User: The target is tRNA (guanine-N(7)-)-methyltransferase from a Bacteroidota bacterium, and the binder is a nanobody.

Target: MLTFVGQKLHFPMARKKQRKKDAFFTLPNTFDRKDKKAGSWQEAFARPQPLTLELGCGKAEFSLGMAARYPERNFLGIDLKPDRLHDAAQRALARGLENVAFLCLNLLELDQYFAENEAAEIWITFPDPFPKSRQAKHRMVNPPFLRQYRQVLAPEGTLYYKTDNLDLFHYSLEVFVREPGLHLQALSFDLHADEQVPDFARIETHYEQKFREMGTRINFAAMRFVAP

Starting nanobody: QVQLVESGGGLVRPGGSLRLSCAASGSTKIFYAMGWYRQAPGKQRELVARIEYGGSADYADSVKGRFTISRDNAKNAVYLQMNSLKPEDTAVYYCNAQWLVRRGLEYWGQGTQVTVSS

Backbone model:
Amino acid sequence: MLTFVGQKLHFPMARKKQRKKDAFFTLPNTFDRKDKKAGSWQEAFARPQPLTLELGCGKAEFSLGMAARYPERNFLGIDLKPDRLHDAAQRALARGLENVAFLCLNLLELDQYFAENEAAEIWITFPDPFPKSRQAKHRMVNPPFLRQYRQVLAPEGTLYYKTDNLDLFHYSLEVFVREPGLHLQALSFDLHADEQVPDFARIETHYEQKFREMGTRINFAAMRFVAP
Amino acid sequence: QVQLVESGGGLVRPGGSLRLSCAASGSTKIFYAMGWYRQAPGKQRELVARIEYGGSADYADSVKGRFTISRDNAKNAVYLQMNSLKPEDTAVYYCNAQWLVRRGLEYWGQGTQVTVSS
Repeated sequence: MLTFVGQKLHFPMARKKQRKKDAFFTLPNTFDRKDKKAGSWQEAFARPQPLTLELGCGKAEFSLGMAARYPERNFLGIDLKPDRLHDAAQRALARGLENVAFLCLNLLELDQYFAENEAAEIWITFPDPFPKSRQAKHRMVNPPFLRQYRQVLAPEGTLYYKTDNLDLFHYSLEVFVREPGLHLQALSFDLHADEQVPDFARIETHYEQKFREMGTRINFAAMRFVAP
Repeated sequence: QVQLVESGGGLVRPGGSLRLSCAASGSTKIFYAMGWYRQAPGKQRELVARIEYGGSADYADSVKGRFTISRDNAKNAVYLQMNSLKPEDTAVYYCNAQWLVRRGLEYWGQGTQVTVSS
């Protein structure tokens, strides 16, 4: 059986997840691999403003919170799965947020979809941990990905990172320290209790709120690339 | 190939009502904003009403309280309910649709005549 039209009457009740995947691409603030906008991402927003990327944003609660608080900045939430992004894209439109958009993209292609120095900031929020050693190549913090981030991030730009997973955080710090030209600017093992960390870093996701209710501390790092 | 098709115009007496409709075809995406502009002979085209995807609407001062804009996102359509019409509302009414982008692509309908005459 099958098809959209196929045998037809079947499956008029697409699963909720599939309907969200299909609907995501019809929204006016959504983009995918067909949108070749390297060097021109500012044209995807109402105003040309400094661009922040949230990599692996999931439901993009962080990007939505940042966009609402900082109307003078542009935010692009990036995730591979459009169903994760769907509700965020609709909420942004319902709230009239014109400084946030969503891109369905595999991060392996990041440097193909952004020009050199196009992002003012990059955020990695609660990335999937891939806890086994053989999975390290899939982590969002590894040398090949850091080189893409270096290319896309402006010279004065900051790479931000937060996670509840302490083992992942330790691994990530070792990768950061070994990466040529990457300098740690701020470090905290208790983000929400650390007054030295910039206030915007405490904009919470749904998962972050749950971790805090359980007493789990959030780890945070900020970094910049400098000439080796 | 985006096309905007208006309907609902016509001749009406002062104090009467009309409902304009505009449907978009040829687009796979829902427009961020849709609206109505009007142009009377010898005058510049002016905004009448605009509505965003989420329902936020703006109106020209001259029509506030008399006109109501609404949209159906699933149909990619916009509507203008015009009540308490005045001779000054006589104009060609144009449907407009815009994407979110900074230099947003705009599309215009061919226009529909509204005439308010005693």

How does this design sit on the target?

Advisor: All structures and outcomes here are computed predictions, untested by experiment. Numbering is sequential along each chain, not by an antibody scheme.

In the binder's CDR1, Lys29 hydrogen-bonds to target Phe25, Leu27 and Thr30, Ile30 lies against Thr26, and Tyr32 meets Pro28, Leu93 and Glu98. In CDR2, Glu52 sits near target Glu98, and Tyr53 covers Leu27, Pro28 and Leu93. In CDR3, Leu100 touches target Asn29 and Glu98, while Val101 touches Glu43 and Ala44.

User: Binder Gly104 in CDR3 has no stable target contact. Tell me whether G104S affects binding.

Advisor: It seems to: predicted binding weakens greatly, and the variant cannot be placed reliably on the target. Contacts don't explain this, though the loop may need a backbone shape that glycine allows.

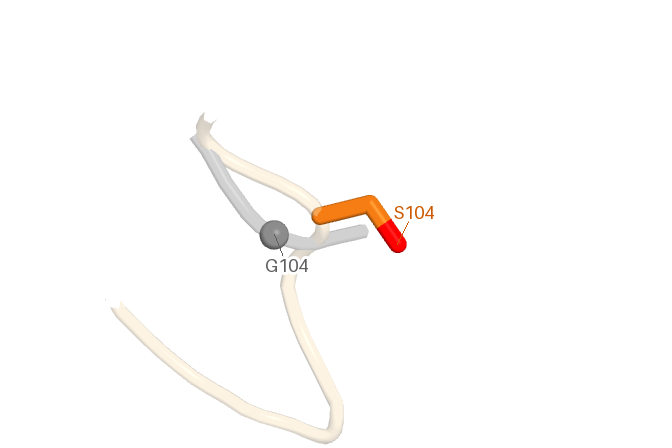
G104S laid onto the earlier pose, with the old residue gray and the new orange; target residues, blue in close-ups, are too distant to appear. Only one of the repeated predictions is pictured each time, with dashes for its possible hydrogen bonds; the text follows the consensus of the predictions, so the two can differ.

User: Binder Glu52 lies near target Glu98, another negative charge. Is E52W predicted to bind more strongly?

Advisor: No, it appears comparable. Tryptophan removes the like charge but finds no lasting contact. The starting design remains the baseline.

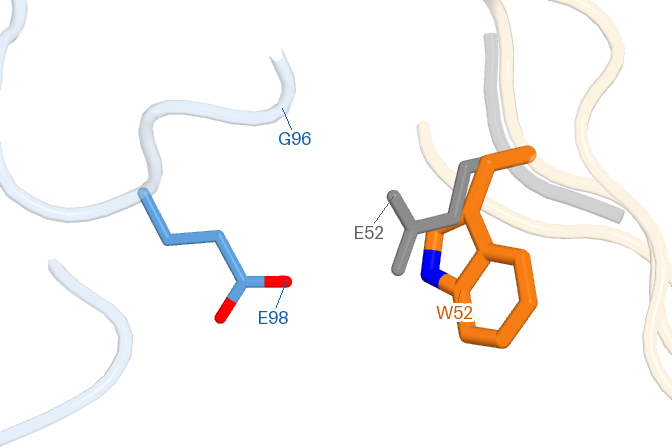
E52W with target Gly96 and Glu98.

User: Could you tell me whether E52R, replacing that same glutamate near target Glu98, damages the interface?

Advisor: No, it is predicted to benefit binding, and it enters the baseline. Arg52 forms a salt bridge with target Glu98. Since tryptophan brings no gain, attraction probably matters more than simply removing repulsion. CDR3 contacts also shift: Leu100 trades target Asn29 and Glu98 for Phe31, and Val101 trades Glu43 for Ala46 and Glu98.

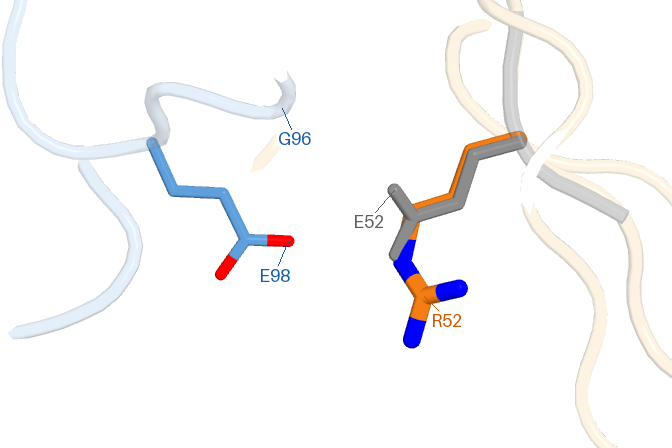
E52R with target Gly96 and Glu98.

User: Binder Gln98 in CDR3 makes no consistent contact. Should Q98D be considered a downgrade from the baseline?

Advisor: No, it is predicted to be a lateral move and is not kept. Aspartate also finds no partner, and some reshuffling of contacts at binder Leu100 and Val101 has little apparent effect.

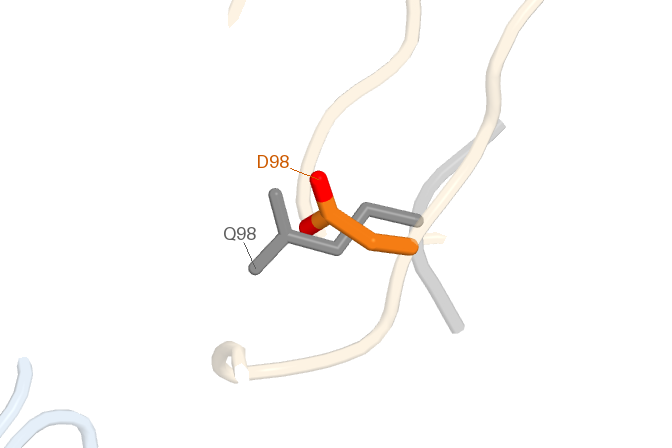
Q98D, with no target residue near enough to draw.

User: Binder Tyr53 rests on target Leu27, Pro28 and Leu93. Does Y53F show enhanced affinity?

Advisor: No, predicted affinity is comparable. Phenylalanine covers the same hydrophobic patch, suggesting that the hydroxyl adds little. The baseline keeps tyrosine.

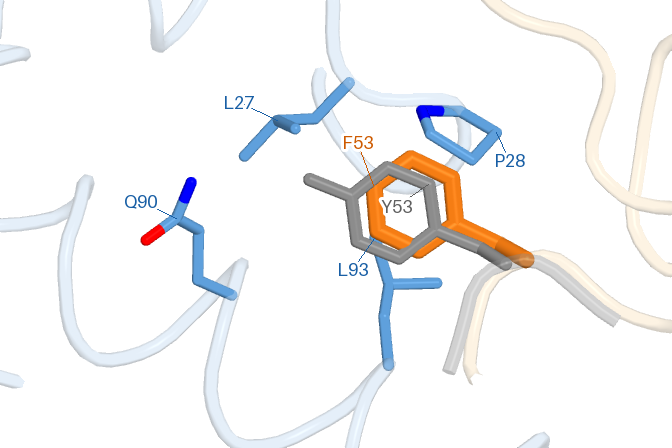
Y53F with target Leu27, Pro28, Gln90 and Leu93.

User: Binder Val101 now touches target Phe45, Ala46 and Glu98. Tell me whether V101A affects binding.

Advisor: It isn't predicted to, so valine stays. Alanine retains only Phe45, but binder Arg102 gains a backbone hydrogen bond with that residue and binder Leu105 meets target Glu43, which may compensate.

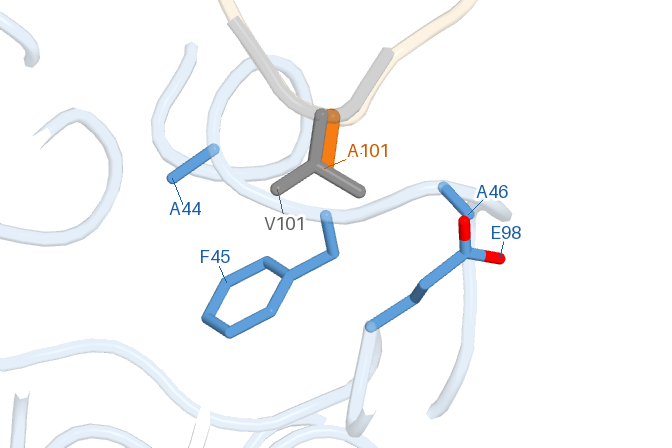
V101A with target Ala44, Phe45, Ala46 and Glu98.

User: Binder Trp99 in CDR3 only grazes target Pro28. Is W99Q predicted to bind more strongly?

Advisor: Yes, it is predicted to bind far more strongly, and it joins E52R in the baseline. Glutamine likewise just brushes Pro28, while binder Arg102 gains contact with target Ala46. That hardly explains so large a gain; perhaps removing the bulky ring lets CDR3 settle better.

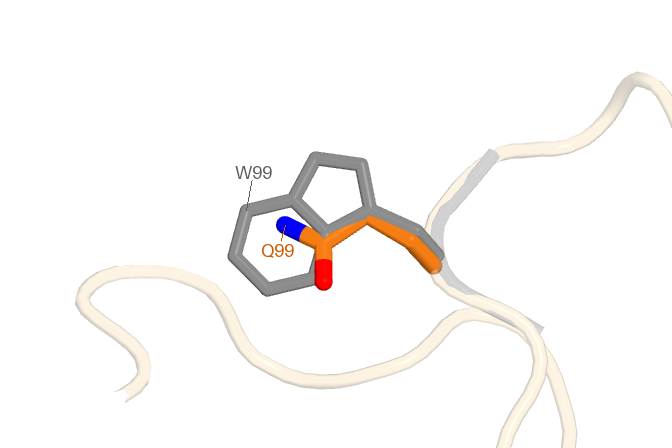
W99Q, with no target residue near enough to draw.

User: Could you tell me whether Y53L, replacing the binder's ring over target Leu27, Pro28 and Leu93, damages the interface?

Advisor: Yes, predicted binding suffers. Leucine keeps Pro28 and Leu93 but loses Leu27. In CDR3, Arg102 leaves target Ala46, while Arg103 reaches it and forms a salt bridge with Glu98. With so much shifting, the cause is unclear.

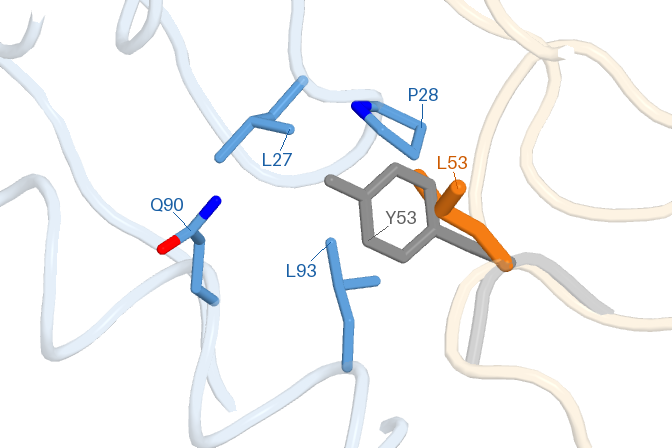
Y53L with target Leu27, Pro28, Gln90 and Leu93.

User: Binder Tyr32 sits against target Pro28, Leu93 and Glu98, hydrogen-bonding to the glutamate. Should Y32F be considered a downgrade?

Advisor: Yes, a predicted downgrade. The ring keeps its packing, but the bond to Glu98 disappears with the hydroxyl, which is the likely cost. Binder Arg102 also loses its hydrogen bond to the backbone of target Gln42 and its packing against Ala46.

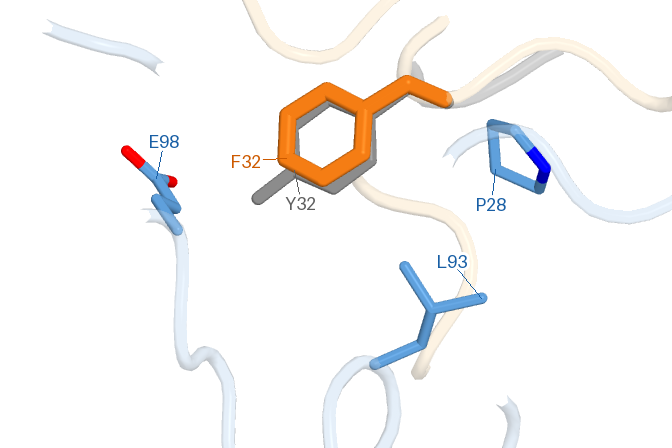
Y32F with target Pro28, Leu93 and Glu98.

User: Binder Ile30 leans on target Thr26, and their backbones share a hydrogen bond. Does I30Y show enhanced affinity?

Advisor: No, predicted affinity is greatly diminished. Both Thr26 interactions persist, though binder Arg102 stops packing against target Ala46. The contacts don't account for a drop this large; the aromatic ring may be too bulky here.

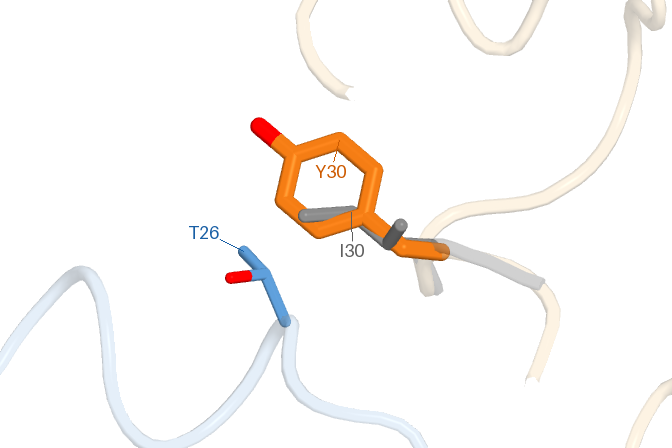
I30Y with target Thr26.

User: Binder Leu100 rests against target Phe31. Tell me whether L100F affects binding.

Advisor: It doesn't appear to in the predictions. Phenylalanine meets the same partner, so either hydrophobic side chain seems adequate. Leucine stays.

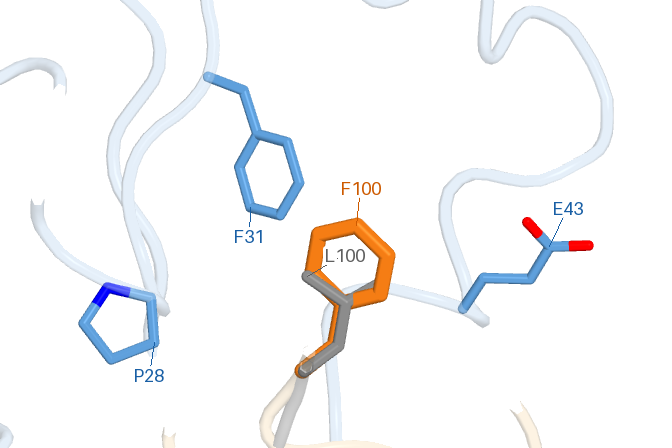
L100F with target Pro28, Phe31 and Glu43.

User: The binder's own Phe31, in CDR1, only skims target Pro28. Is F31I predicted to bind more strongly?

Advisor: No, it is predicted to bind more weakly. Isoleucine has no stable target contact. So little contact is lost that the ring's role may be indirect, perhaps supporting the shape of CDR1.

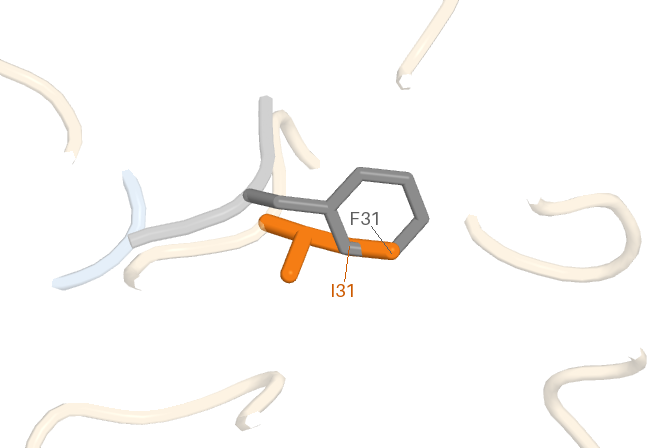
F31I, with no target residue near enough to draw.

User: This step repeats Y53F with W99Q present, binder Tyr53 still covering target Leu27, Pro28 and Leu93. Does it damage the interface?

Advisor: No, predicted binding holds, with the same contacts. The hydroxyl again looks dispensable, unlike that of binder Tyr32. The baseline is unchanged.

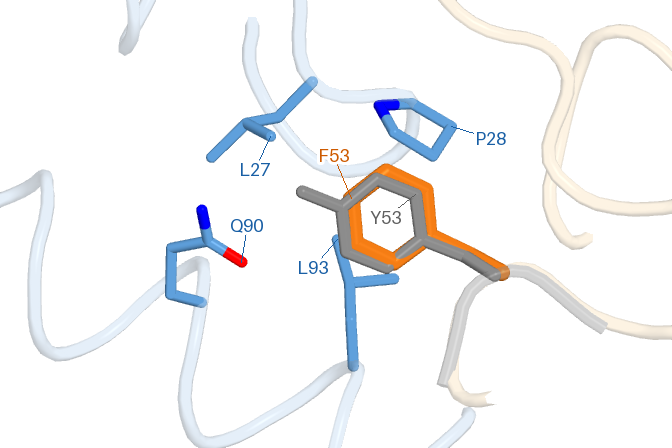
Y53F with target Leu27, Pro28, Gln90 and Leu93.

User: Y53V puts a small branched side chain over that same patch. Should it be considered a downgrade?

Advisor: No, it is predicted to be essentially a lateral move, and it is not kept. Valine reaches only target Leu93, and binder Arg102 loses its packing against Ala46. Valine touches less of the patch than leucine yet fares better, so losing the ring or the Leu27 contact cannot alone explain the Y53L result.

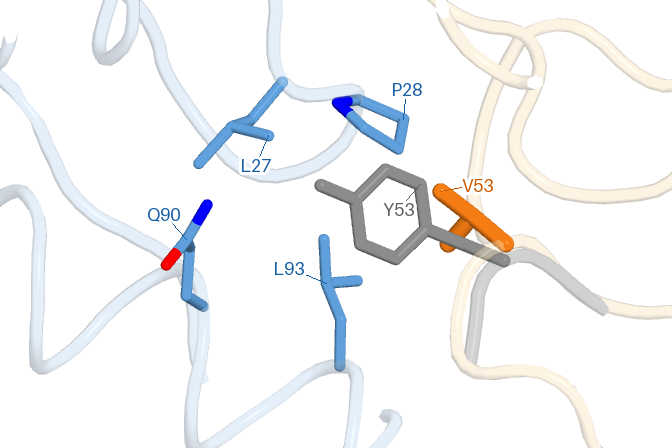
Y53V with target Leu27, Pro28, Gln90 and Leu93.

User: Binder Lys29 hydrogen-bonds to the backbone of target Phe25, Leu27 and Thr30 and to the Thr30 side chain, while lying against Thr26. Does K29Y show enhanced affinity?

Advisor: No, predicted affinity is sharply diminished. Tyrosine only brushes target Phe25, Thr26 and Asp35, and the packing of binder Arg102 against Ala46 also goes. Lysine's flexible chain and ammonium tip can reach several oxygens at once, which a rigid ring with one hydroxyl probably cannot match.

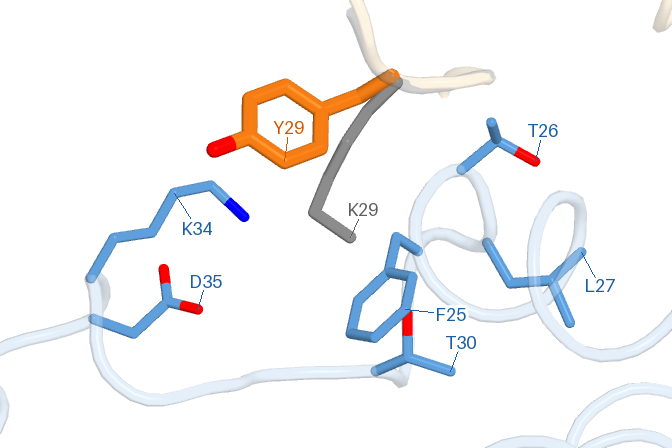
K29Y with target Phe25, Thr26, Leu27, Thr30, Lys34 and Asp35.

User: Binder Thr28 in CDR1 scarcely reaches target Thr26. Tell me whether T28L affects binding.

Advisor: It isn't expected to, and threonine stays. Leucine is just as peripheral. Binder Arg102 loses its packing against target Ala46 here too, suggesting that this contact alone decides little.

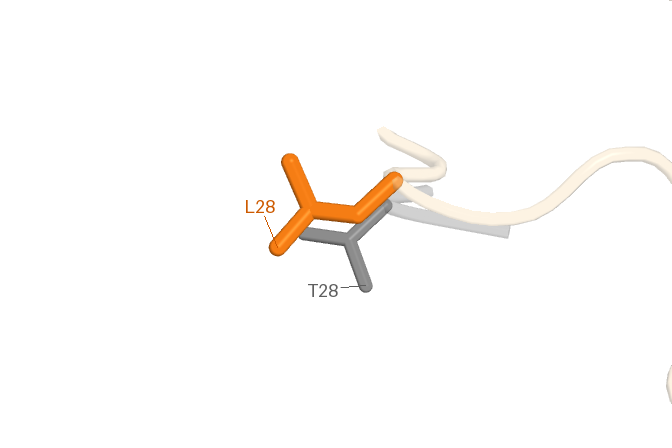
T28L, with no target residue near enough to draw.

User: Binder Ile30 has its packing and backbone bond with target Thr26. Is I30S predicted to bind more strongly?

Advisor: No, it is predicted to bind more weakly. Serine keeps the backbone bond but loses the packing, and binder Arg102 again stops resting against target Ala46. Together with I30Y, this suggests that the position prefers a medium-sized hydrophobic side chain.

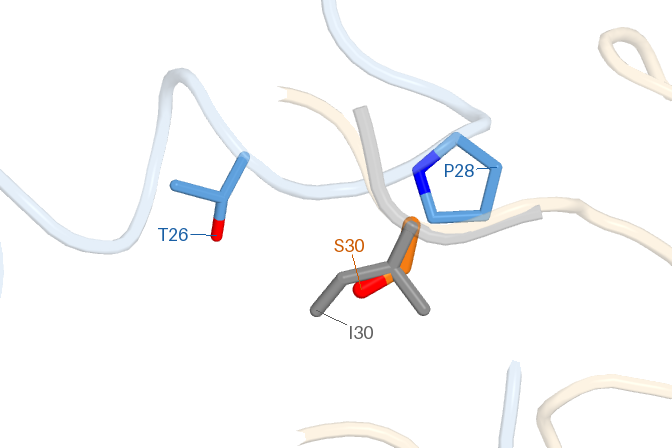
I30S with target Thr26 and Pro28.

User: Which design comes out best?

Advisor: The one carrying E52R and W99Q. It is predicted to bind far better than the start, with moderate confidence in the modelled interface.

Final nanobody: QVQLVESGGGLVRPGGSLRLSCAASGSTKIFYAMGWYRQAPGKQRELVARIRYGGSADYADSVKGRFTISRDNAKNAVYLQMNSLKPEDTAVYYCNAQQLVRRGLEYWGQGTQVTVSS

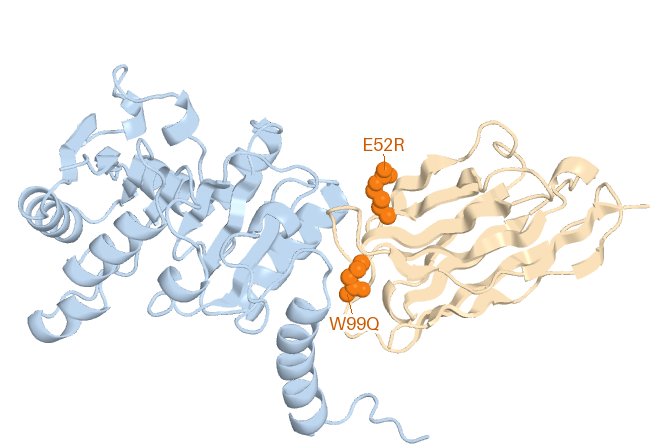
The final complex, with the target pale blue, the binder pale orange, and the E52R and W99Q side chains as orange spheres.

User: What does this target want from a binder?

Advisor: The predictions favor a CDR1 that grips the target from Phe25 to Thr30, with lysine at binder position 29 donating hydrogen bonds and isoleucine at 30 lying against Thr26. Target Glu98 is best met by a tyrosine hydroxyl at binder position 32 and a positive arginine at 52.

Hydrophobic contacts elsewhere allow more choice: tyrosine, phenylalanine or valine at binder position 53, leucine or phenylalanine at 100, and valine or alanine at 101. Binder Arg102 hydrogen-bonds to the backbone of target Gln42, Phe45 and Ala46, though no edit tests it directly. The predictions also favor binder Phe31, Gln99 and Gly104, which make little or no contact and may shape the loops.

On the binder, they argue against tyrosine at 29, tyrosine or serine at 30, isoleucine at 31, phenylalanine at 32, glutamate at 52, leucine at 53, tryptophan at 99 and serine at 104.